The target was a DUF3846 domain-containing protein from Lachnospiraceae, possibly represented here by a single domain.

Target sequence: MKQEKIQAYLLRVNKLSGVVYKGYLAEVDNILEAEQRYVNYDEPHGLIAVVSITDKIDVICNDEGKLKNFPMNRFFVDDDGGVWDLLVGNAMCVRHNKDGEFTSILPEDIPVIEKHLVPIYPQGLIDYDESEERL

Starting minibinder sequence: MKKVIRANNGNGIIAVIIKNEDDDEKSAIIRINTEEDGTITIYVYDNKLRLLDEVPFDRKVSDEELEELIDYLINADLTAKEAAEYVKEKAEE

A model of the two together, with the target as the first chain:
């Protein structure tokens, strides 16, 4: 049986340089492995947090990122435009279904994600070279 | 009650979110870019991420002075506009 892959919207920040990239869609083969390799920067036994930004969209990030001094990525912004938290480190945005399973981000979700997760810099972000990346 | 979230990215950028739960006007977001030569630029935003001022310091700023400036901004119960005015005043010293 062919295993379905999901599309996640990735919000990458380079751990060493602090460079914050434009969000981009990527195919994720195994979300649990992506959590450890991508979100936790390959640190063993990294803890994961799941933060909802809407009733349909979740952000998967490191639960201890601020304690571990992960670089700043985005401001969390509510529906009224108010900032309520800071995202640090790499993050994966996904949907969830009624059974609580993660599912793919759709193209129409991207503007919603961009509204709720605002880059920390006032100027434009740079593109990440995703040509060889699979998670 | 006041919440303060502070982080840095290890390359000279500091963010300080000051959220006053009792008075949104007393909330501000401060981003500080530091350069290797010790100069800084401070960006002051209101709680809706509207940029109120971009304040370059045309002088070196020690880590101690920067921490004193951050401590004052956190503790002084300023509006975001008052915070921008304070930062501009400090830049002109």
């Amino acid at each position: 049986m062919k295993q379905e892959k999901i599309q996640a919207y990735l919000l990458r920040v380079n751990k060493l340089s602090g460079v914050v990239y434009k969000g981009y869609l990527a195919e994720v083969d195994n979300i649990l492995e992506a959590e450890q390799r991508y979100v936790n920067y390959d640190e063993p036994h990294g803890l994961i947090a799941v933060v909802s930004i809407t009733d349909k969209i979740d952000v998967i990030c490191n639960d201890e990122g601020k304690l571990k001094n992960f670089p700043m990525n985005r401001f969390f912004v509510d529906d009224d435009g108010g900032v309520w938290d800071l995202l640090v480190g790499n993050a994966m945005c996904v949907r969830h279904n009624k059974d609580g399973e993660f599912t793919s981000i759709l193209p129409e979700d991207i503007p919603v994600i961009e509204k709720h997760l605002v880059p920390i810099y006032p100027q434009g972000l740079i593109d990440y070279d995703e040509s060889e990346e699979r998670l | 009650m006041k919440k303060v979230i502070r982080a840095n990215n290890g390359n000279g950028i500091i963010a300080v979110i000051i959220k006053n739960e009792d008075d949104d006007e007393k909330s501000a977001i401060i981003r500080i870019n530091t350069e290797e030569d010790g100069t800084i630029t401070i960006y002051v935003y209101d709680n809706k991420l509207r940029l109120l001022d971009e304040v370059p310091f045309d002088r070196k700023v020690s880590d101690e002075e920067l921490e004193e400036l951050i401590d004052y901004l956190i503790n002084a119960d300023l509006t975001a506009k008052e915070a921008a005015e304070y930062v501009k005043e400090k830049a002109e010293e």

All structures and binding effects described here were computed, and only experiment could confirm them.

## Variant 1: R31F and N47H

With R31F and N47H, binding was predicted to hold steady relative to the parent sequence, meaning the best design so far, here the starting one. In the binder's third strand, R31 had hydrogen bonded to the backbone of target I120 and rested against P122. F31 could not form that bond and lay against target I120 and Y121 instead, so nonpolar contact may have made up for the loss. In a binder loop, H47 retained the backbone-to-backbone hydrogen bond that N47 had made with target V83, an interaction that needs no particular side chain. Neither change was kept.

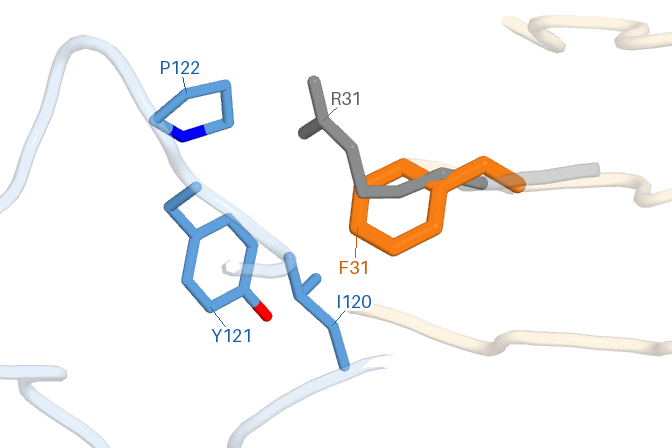
R31F beside target I120, Y121 and P122, with the old side chain in gray, the new one in orange and the target's residues in blue. In every panel, a dashed line is a polar contact in that particular model; the discussion ignores those that don't recur across predictions.

## Variant 2: Y43G

The binder with Y43G was a predicted hit comparable to the parent sequence. Position 43 lay in the binder's fourth strand, and neither tyrosine nor glycine made a persistent contact with the target. Removing the ring therefore seemed to cost this interface little, and Y43 stayed in place.

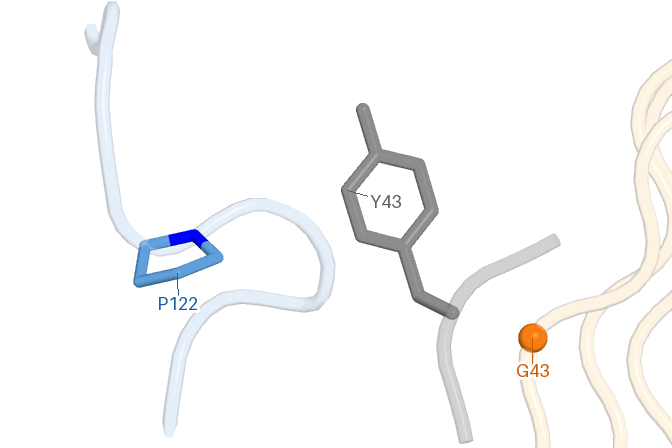
Y43G shown with target P122.

## Variant 3: N8F and N9R

Predicted affinity with N8F and N9R showed a large decline from the parent sequence. N8, in the binder's first strand, had only grazed target F70, P71 and M72. N9, in the adjoining loop, had sat against target P71 and M72 and hydrogen bonded to Y121. The variant could not be placed on the target with confidence, so its new contacts were unknown. The larger side chains may have been hard to accommodate, but their effects could not be separated, and both were discarded.

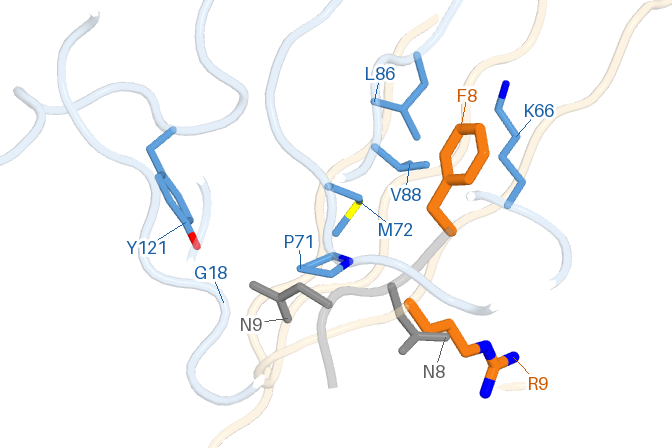
N8F and N9R, with the variant laid onto the earlier design's pose, near target residues including P71, M72 and Y121.

## Variant 4: L49H

L49H appeared inconsequential for predicted binding compared with the parent sequence. From a binder loop, L49 had reached a hydrophobic patch formed by target F75, V83 and V118. H49 covered the same residues and also met V77, while binder Y45 gained a hydrogen bond to the backbone of target I120. The flat imidazole ring could apparently stand in for leucine despite its greater polarity. The added contacts brought no clear benefit, and L49 was retained.

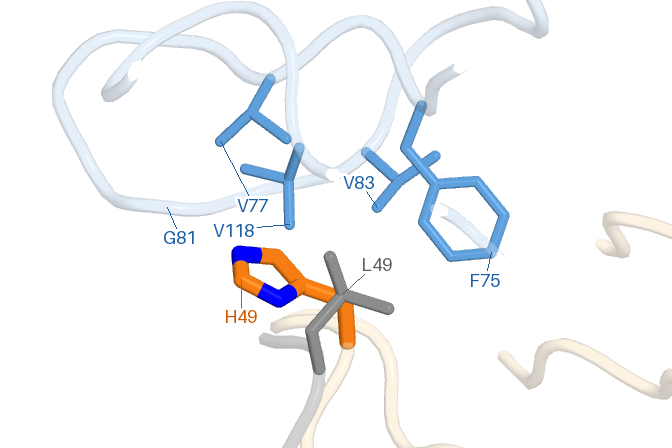
L49H among target F75, V77, G81, V83 and V118.

## Variant 5: N9L

With N9L, binding was predicted to deteriorate sharply relative to the parent sequence, and the modelling yielded no reliable arrangement of the complex. Leucine is close to asparagine in size but lacks the amide, so it could not reproduce the hydrogen bond from this binder loop to target Y121. The result showed that altering position 9 alone was enough to cause a loss like that of variant 3. Since both leucine and arginine accompanied large declines, the site probably needed a compact polar residue, whether to meet the target or to shape the loop. N9 was preserved.

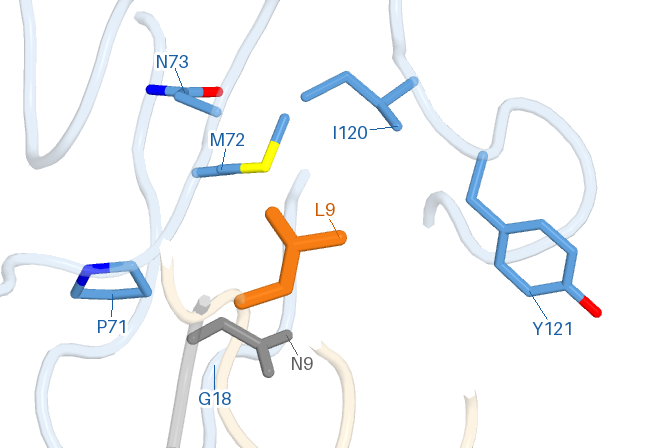
N9L with nearby target residues, including P71, M72 and Y121.

## Variant 6: G10E and L49I

The binder carrying G10E and L49I was expected to be about as strong a hit as the parent sequence. G10, in a binder loop, had no lasting contact with the target, and E10 merely brushed target N69. I49 lay against target F75, V83 and V118, just as leucine had. Exchanging one aliphatic side chain for its isomer evidently left this patch covered, and neither change was adopted.

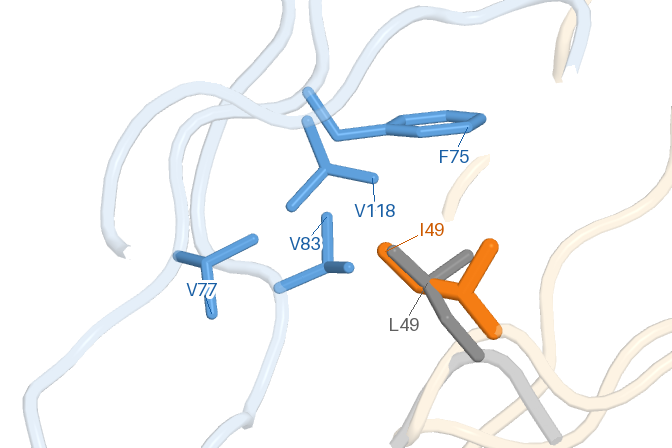
L49I facing target F75, V77, V83 and V118.

## Variant 7: I5L and R31H

Computed affinity with I5L and R31H declined from that of the parent sequence. In the binder's first strand, I5 had contacted target K66 and D85, whereas L5 reached only D85. H31 gave up the arginine's hydrogen bond to the backbone of target I120 and its contact with P122, settling against I120 and Y121. Phenylalanine had made a similar exchange in variant 1 without a net penalty, which cast some suspicion on I5L, particularly as isoleucine suits strands better than leucine. Histidine is smaller and more polar than phenylalanine, however, so either change could have been responsible. Both were dropped.

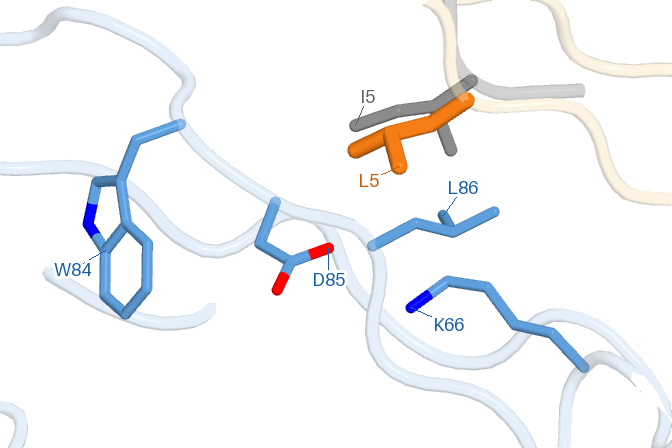
I5L next to target K66, W84, D85 and L86.

## Variant 8: I17V and I29D

Together, I17V and I29D appeared highly detrimental to predicted binding relative to the parent sequence. I17 and I29, in the binder's second and third strands, had both pressed against target F75 and V83. No dependable pose emerged for the variant. Valine shortened one side chain, while aspartate introduced a charge where the target offered nonpolar surface. The cost of burying that carboxylate was the more likely cause, although neither change was tested alone. Both isoleucines remained.

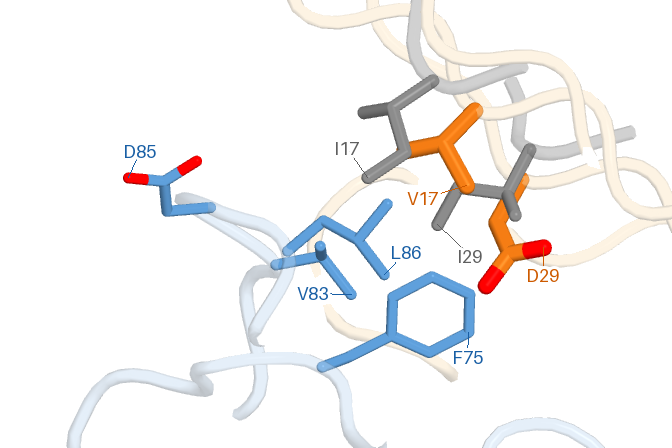
I17V and I29D near target F75, V83, D85 and L86.

## Variant 9: N8D and R31Y

With N8D and R31Y, binding was predicted to improve over the parent sequence. Binder position 8 stayed peripheral, trading faint contacts with target F70, P71 and M72 for an equally faint one with N69. Y31 lost the arginine's backbone hydrogen bond but laid its ring against target I120 and P122.

The binder's fourth strand also became involved. Y43 now met target Y121 and P122, and Y45 hydrogen bonded to the backbone of Y121, although binder I13 lost touch with that residue. The tyrosines may have enclosed this target loop more fully, but the gain could not be assigned to either change alone. Both were carried forward in the new parent sequence.

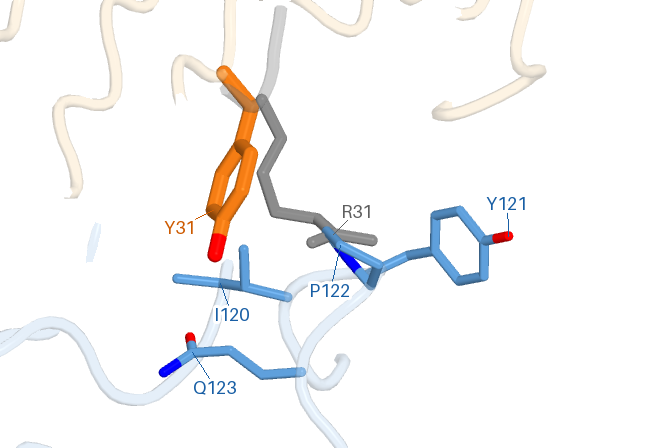
R31Y alongside target I120, Y121, P122 and Q123.

## Variant 10: Y45N

The binder with Y45N was a weaker predicted hit than the new parent sequence. Y45 had both rested on target Y121 and hydrogen bonded to its backbone, whereas N45 made no sustained contact. Asparagine can form hydrogen bonds, but it probably lacked the reach and broad surface needed here. Other contacts shifted in both directions: binder K3 gained a salt bridge with target D85, for example, while binder I5 moved from target K66 to L86. These shifts did not offset the loss, and Y45 was kept.

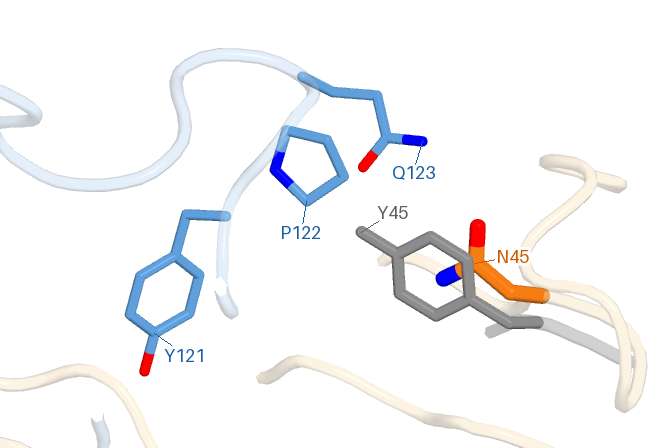
Y45N opposite target Y121, P122 and Q123.

## Variant 11: K48A

Predicted affinity with K48A fell far below that of the parent sequence. From its binder loop, K48 had hydrogen bonded to the backbone of target D80 and lain along G81. A48 was left with only a marginal contact to G81. Binder Y31 and Y43 also lost target P122, and binder Y45 lost its hydrogen bond to target Y121. These wider effects suggested that the long lysine side chain helped to hold the whole binder in position. The change was rejected.

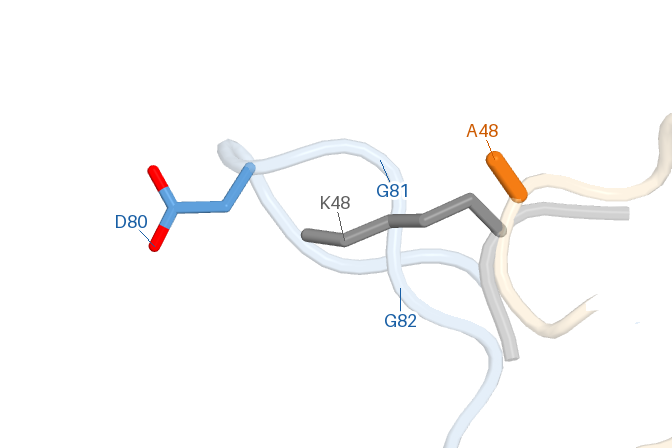
K48A beside target D80, G81 and G82.

## Variant 12: N11I

N11I appeared detrimental to predicted binding compared with the parent sequence. N11, in a binder loop, had formed hydrogen bonds with the backbone of target L16 and S17. I11 only skimmed those residues and G18, and the bond from binder Y45 to target Y121 also disappeared. Exposed backbone groups favor polar partners, which probably explained why a hydrocarbon side chain served less well than an amide. N11 was retained.

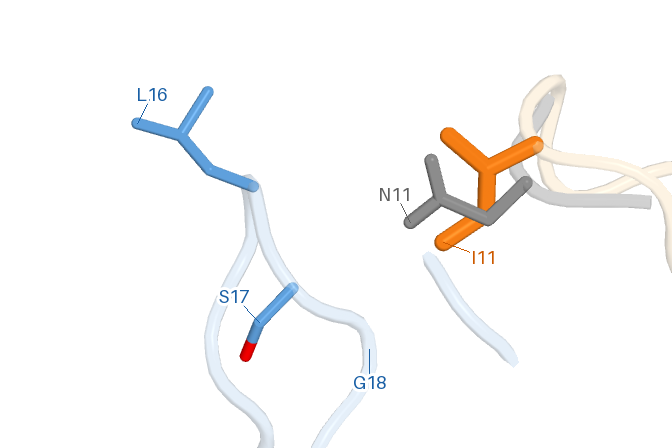
N11I near target L16, S17 and G18.

## Variant 13: A15L

With A15L, binding was predicted to improve over the parent sequence. In the binder's second strand, A15 had reached only target M72, while L15 extended to F75 and L86 as well. Leucine most likely filled hydrophobic space that the methyl group had left empty.

In the first strand, binder K3 gained a hydrogen bond to the backbone of target W84 and a salt bridge with D85, and binder I5 gained contact with target L86. In return, binder N9 lost target P71, and binder I17 lost target D85 and L86. A15L joined N8D and R31Y in the parent sequence.

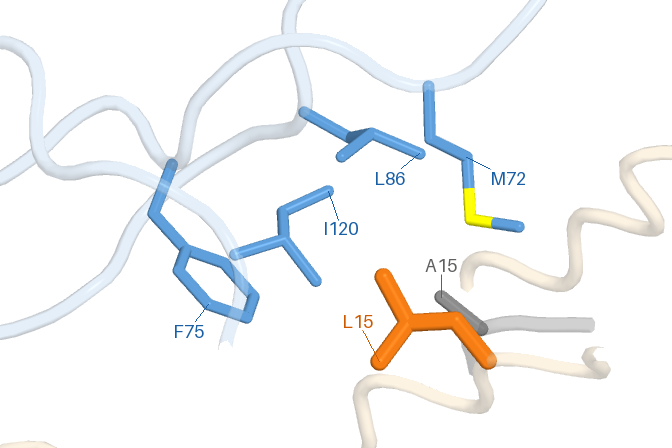
A15L among target M72, F75, L86 and I120.

## Variant 14: K19F

The binder with K19F was a predicted hit on a par with the updated parent sequence. K19, in the binder's second strand, had hydrogen bonded to the backbone of target V83, whereas F19 lay against V83 and W84. Binder K3 lost its bonds to target W84 and D85, and binder I17 lost target V83, but binder N9 regained target P71 and bonded to the backbone of M72. The gains and losses seemed to cancel, and K19 was left in place.

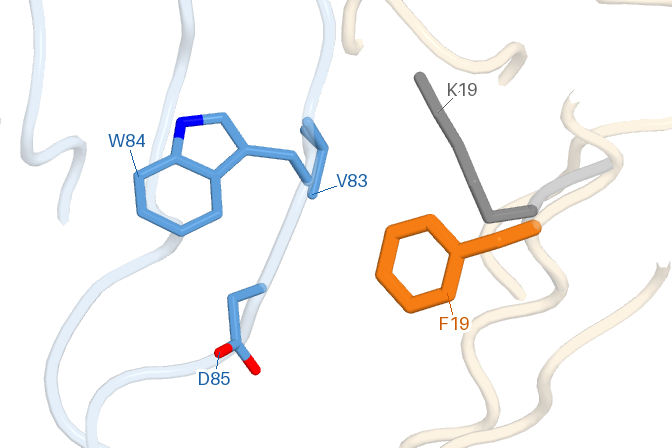
K19F next to target V83, W84 and D85.

## Variant 15: I17M and Y31R

Modelled affinity with I17M and Y31R declined from that of the parent sequence. Binder M17 kept target F75 but exchanged V83 for D85 and L86. Binder Y31 had by now spanned target I120, Y121 and P122, and the restored arginine held no stable contact at all. Binder N9 gained hydrogen bonds to target M72 and Y121, while binder K3 and I5 lost contacts with target W84 and D85, respectively. The outcome was consistent with a useful role for Y31, though the flexible methionine might also have contributed. Neither change was carried forward.

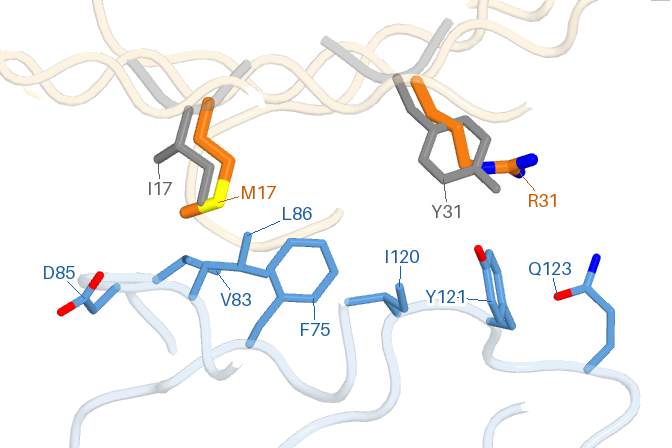
I17M and Y31R with target residues including F75, V83, L86, I120 and Y121.

## Variant 16: Y45N

Y45N, now introduced alongside L15, appeared detrimental to predicted binding relative to the parent sequence. Binder Y45 had rested on target Y121, and N45 again failed to engage the target. Binder Y31 shifted from target I120 to F75, and binder K48 lost target G82. Because Y45 no longer made its backbone hydrogen bond in this parent sequence, the decline suggested that the ring itself mattered. The tyrosine stayed.

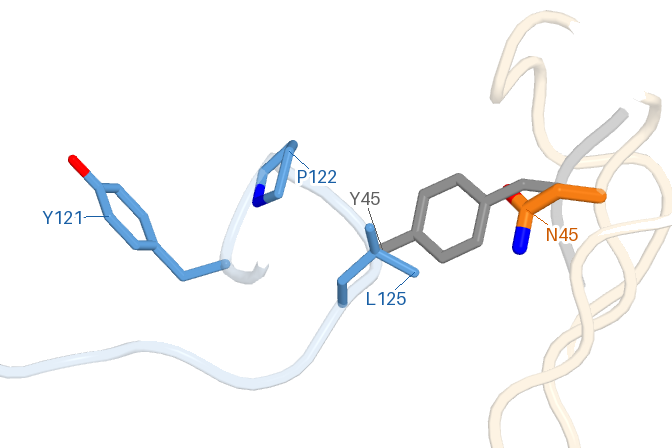
Y45N shown with target Y121, P122 and L125.

## Variant 17: L15I

With L15I, binding was predicted to deteriorate relative to the parent sequence. Binder I15 still met target M72 and F75 but contacted I120 in place of L86, and binder I5 lost target L86 too. Isoleucine matches leucine in size but branches closer to the backbone. Taken with the gain from A15L, this implied that the site rewarded a shape able to reach L86, beyond hydrophobic bulk alone. L15 was kept.

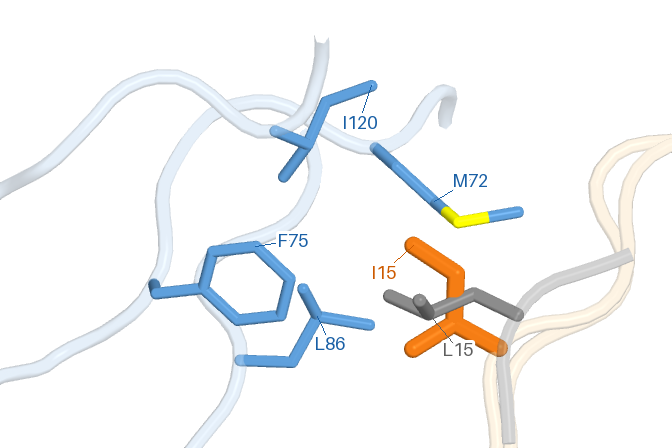
L15I among target M72, F75, L86 and I120.

## Variant 18: Y31F and L49F

The binder with Y31F and L49F was a far weaker predicted hit than the parent sequence. Binder F31 kept target I120 but left Y121 and P122 for F75. Binder F49 kept target F75 but left V83 and V118 for I120. Binder I5 and A7 also lost target L86 and M72, respectively, and binder K19 lost its hydrogen bond to target V83.

Both rings thus converged on the same residues and may have crowded the interface. Phenylalanine at position 31 had been tolerated in variant 1, and position 49 had accepted histidine and isoleucine, so the bulkier F49 or the combination was a plausible cause. Neither change was isolated, and neither was adopted.

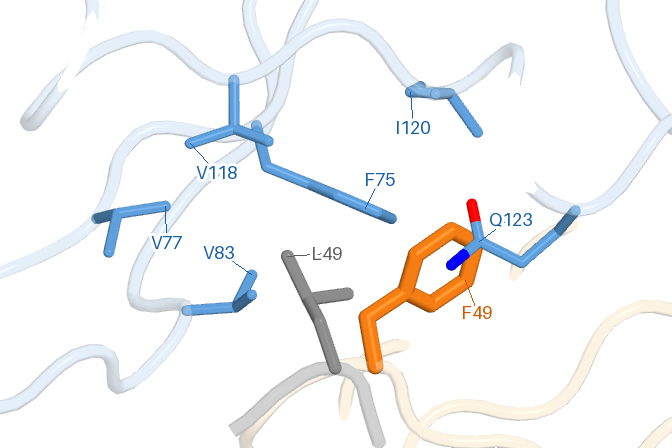
L49F with target F75, V77, V83, V118, I120 and Q123.

## The resulting design

The best design overall was variant 13, which carried N8D, A15L and R31Y. It was predicted to bind far better than the starting design, and its interface was modelled with confidence.

Final sequence: MKKVIRADNGNGIILVIIKNEDDDEKSAIIYINTEEDGTITIYVYDNKLRLLDEVPFDRKVSDEELEELIDYLINADLTAKEAAEYVKEKAEE

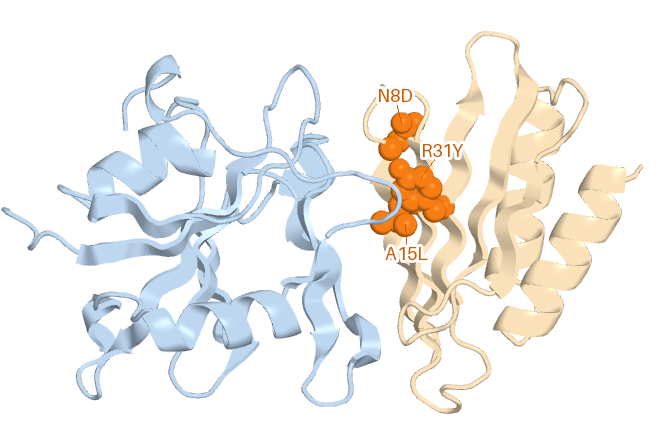
The whole final complex, with the target in pale blue, the binder in pale orange and the side chains that differ from the start as orange spheres.

The predictions favored a hydrophobic center covering target M72, F75, V83, L86 and V118. Leucine served best among the residues tried at binder position 15, supported by isoleucines at 5, 17 and 29, while position 49 accepted leucine, isoleucine or histidine. Beside this center, target I120, Y121 and P122 were best matched by binder tyrosines. The evidence was direct for Y45, came only from paired changes for Y31, and was weakest for Y43, which had been dispensable in the starting design.

Around the edge, the predictions favored polar side chains: binder N9 beside target M72, binder N11 at the backbone of target S17, and binder K48 at the backbone of target D80. Binder positions 19 and 47 were more permissive. The changes to avoid were hydrophobic replacements of N9 or N11, shortening of K48 or Y45, and isoleucine in place of L15. On the less certain evidence of paired changes, the predictions also disfavored an acidic residue at binder position 29, facing target F75 and V83, and phenylalanines at both 31 and 49.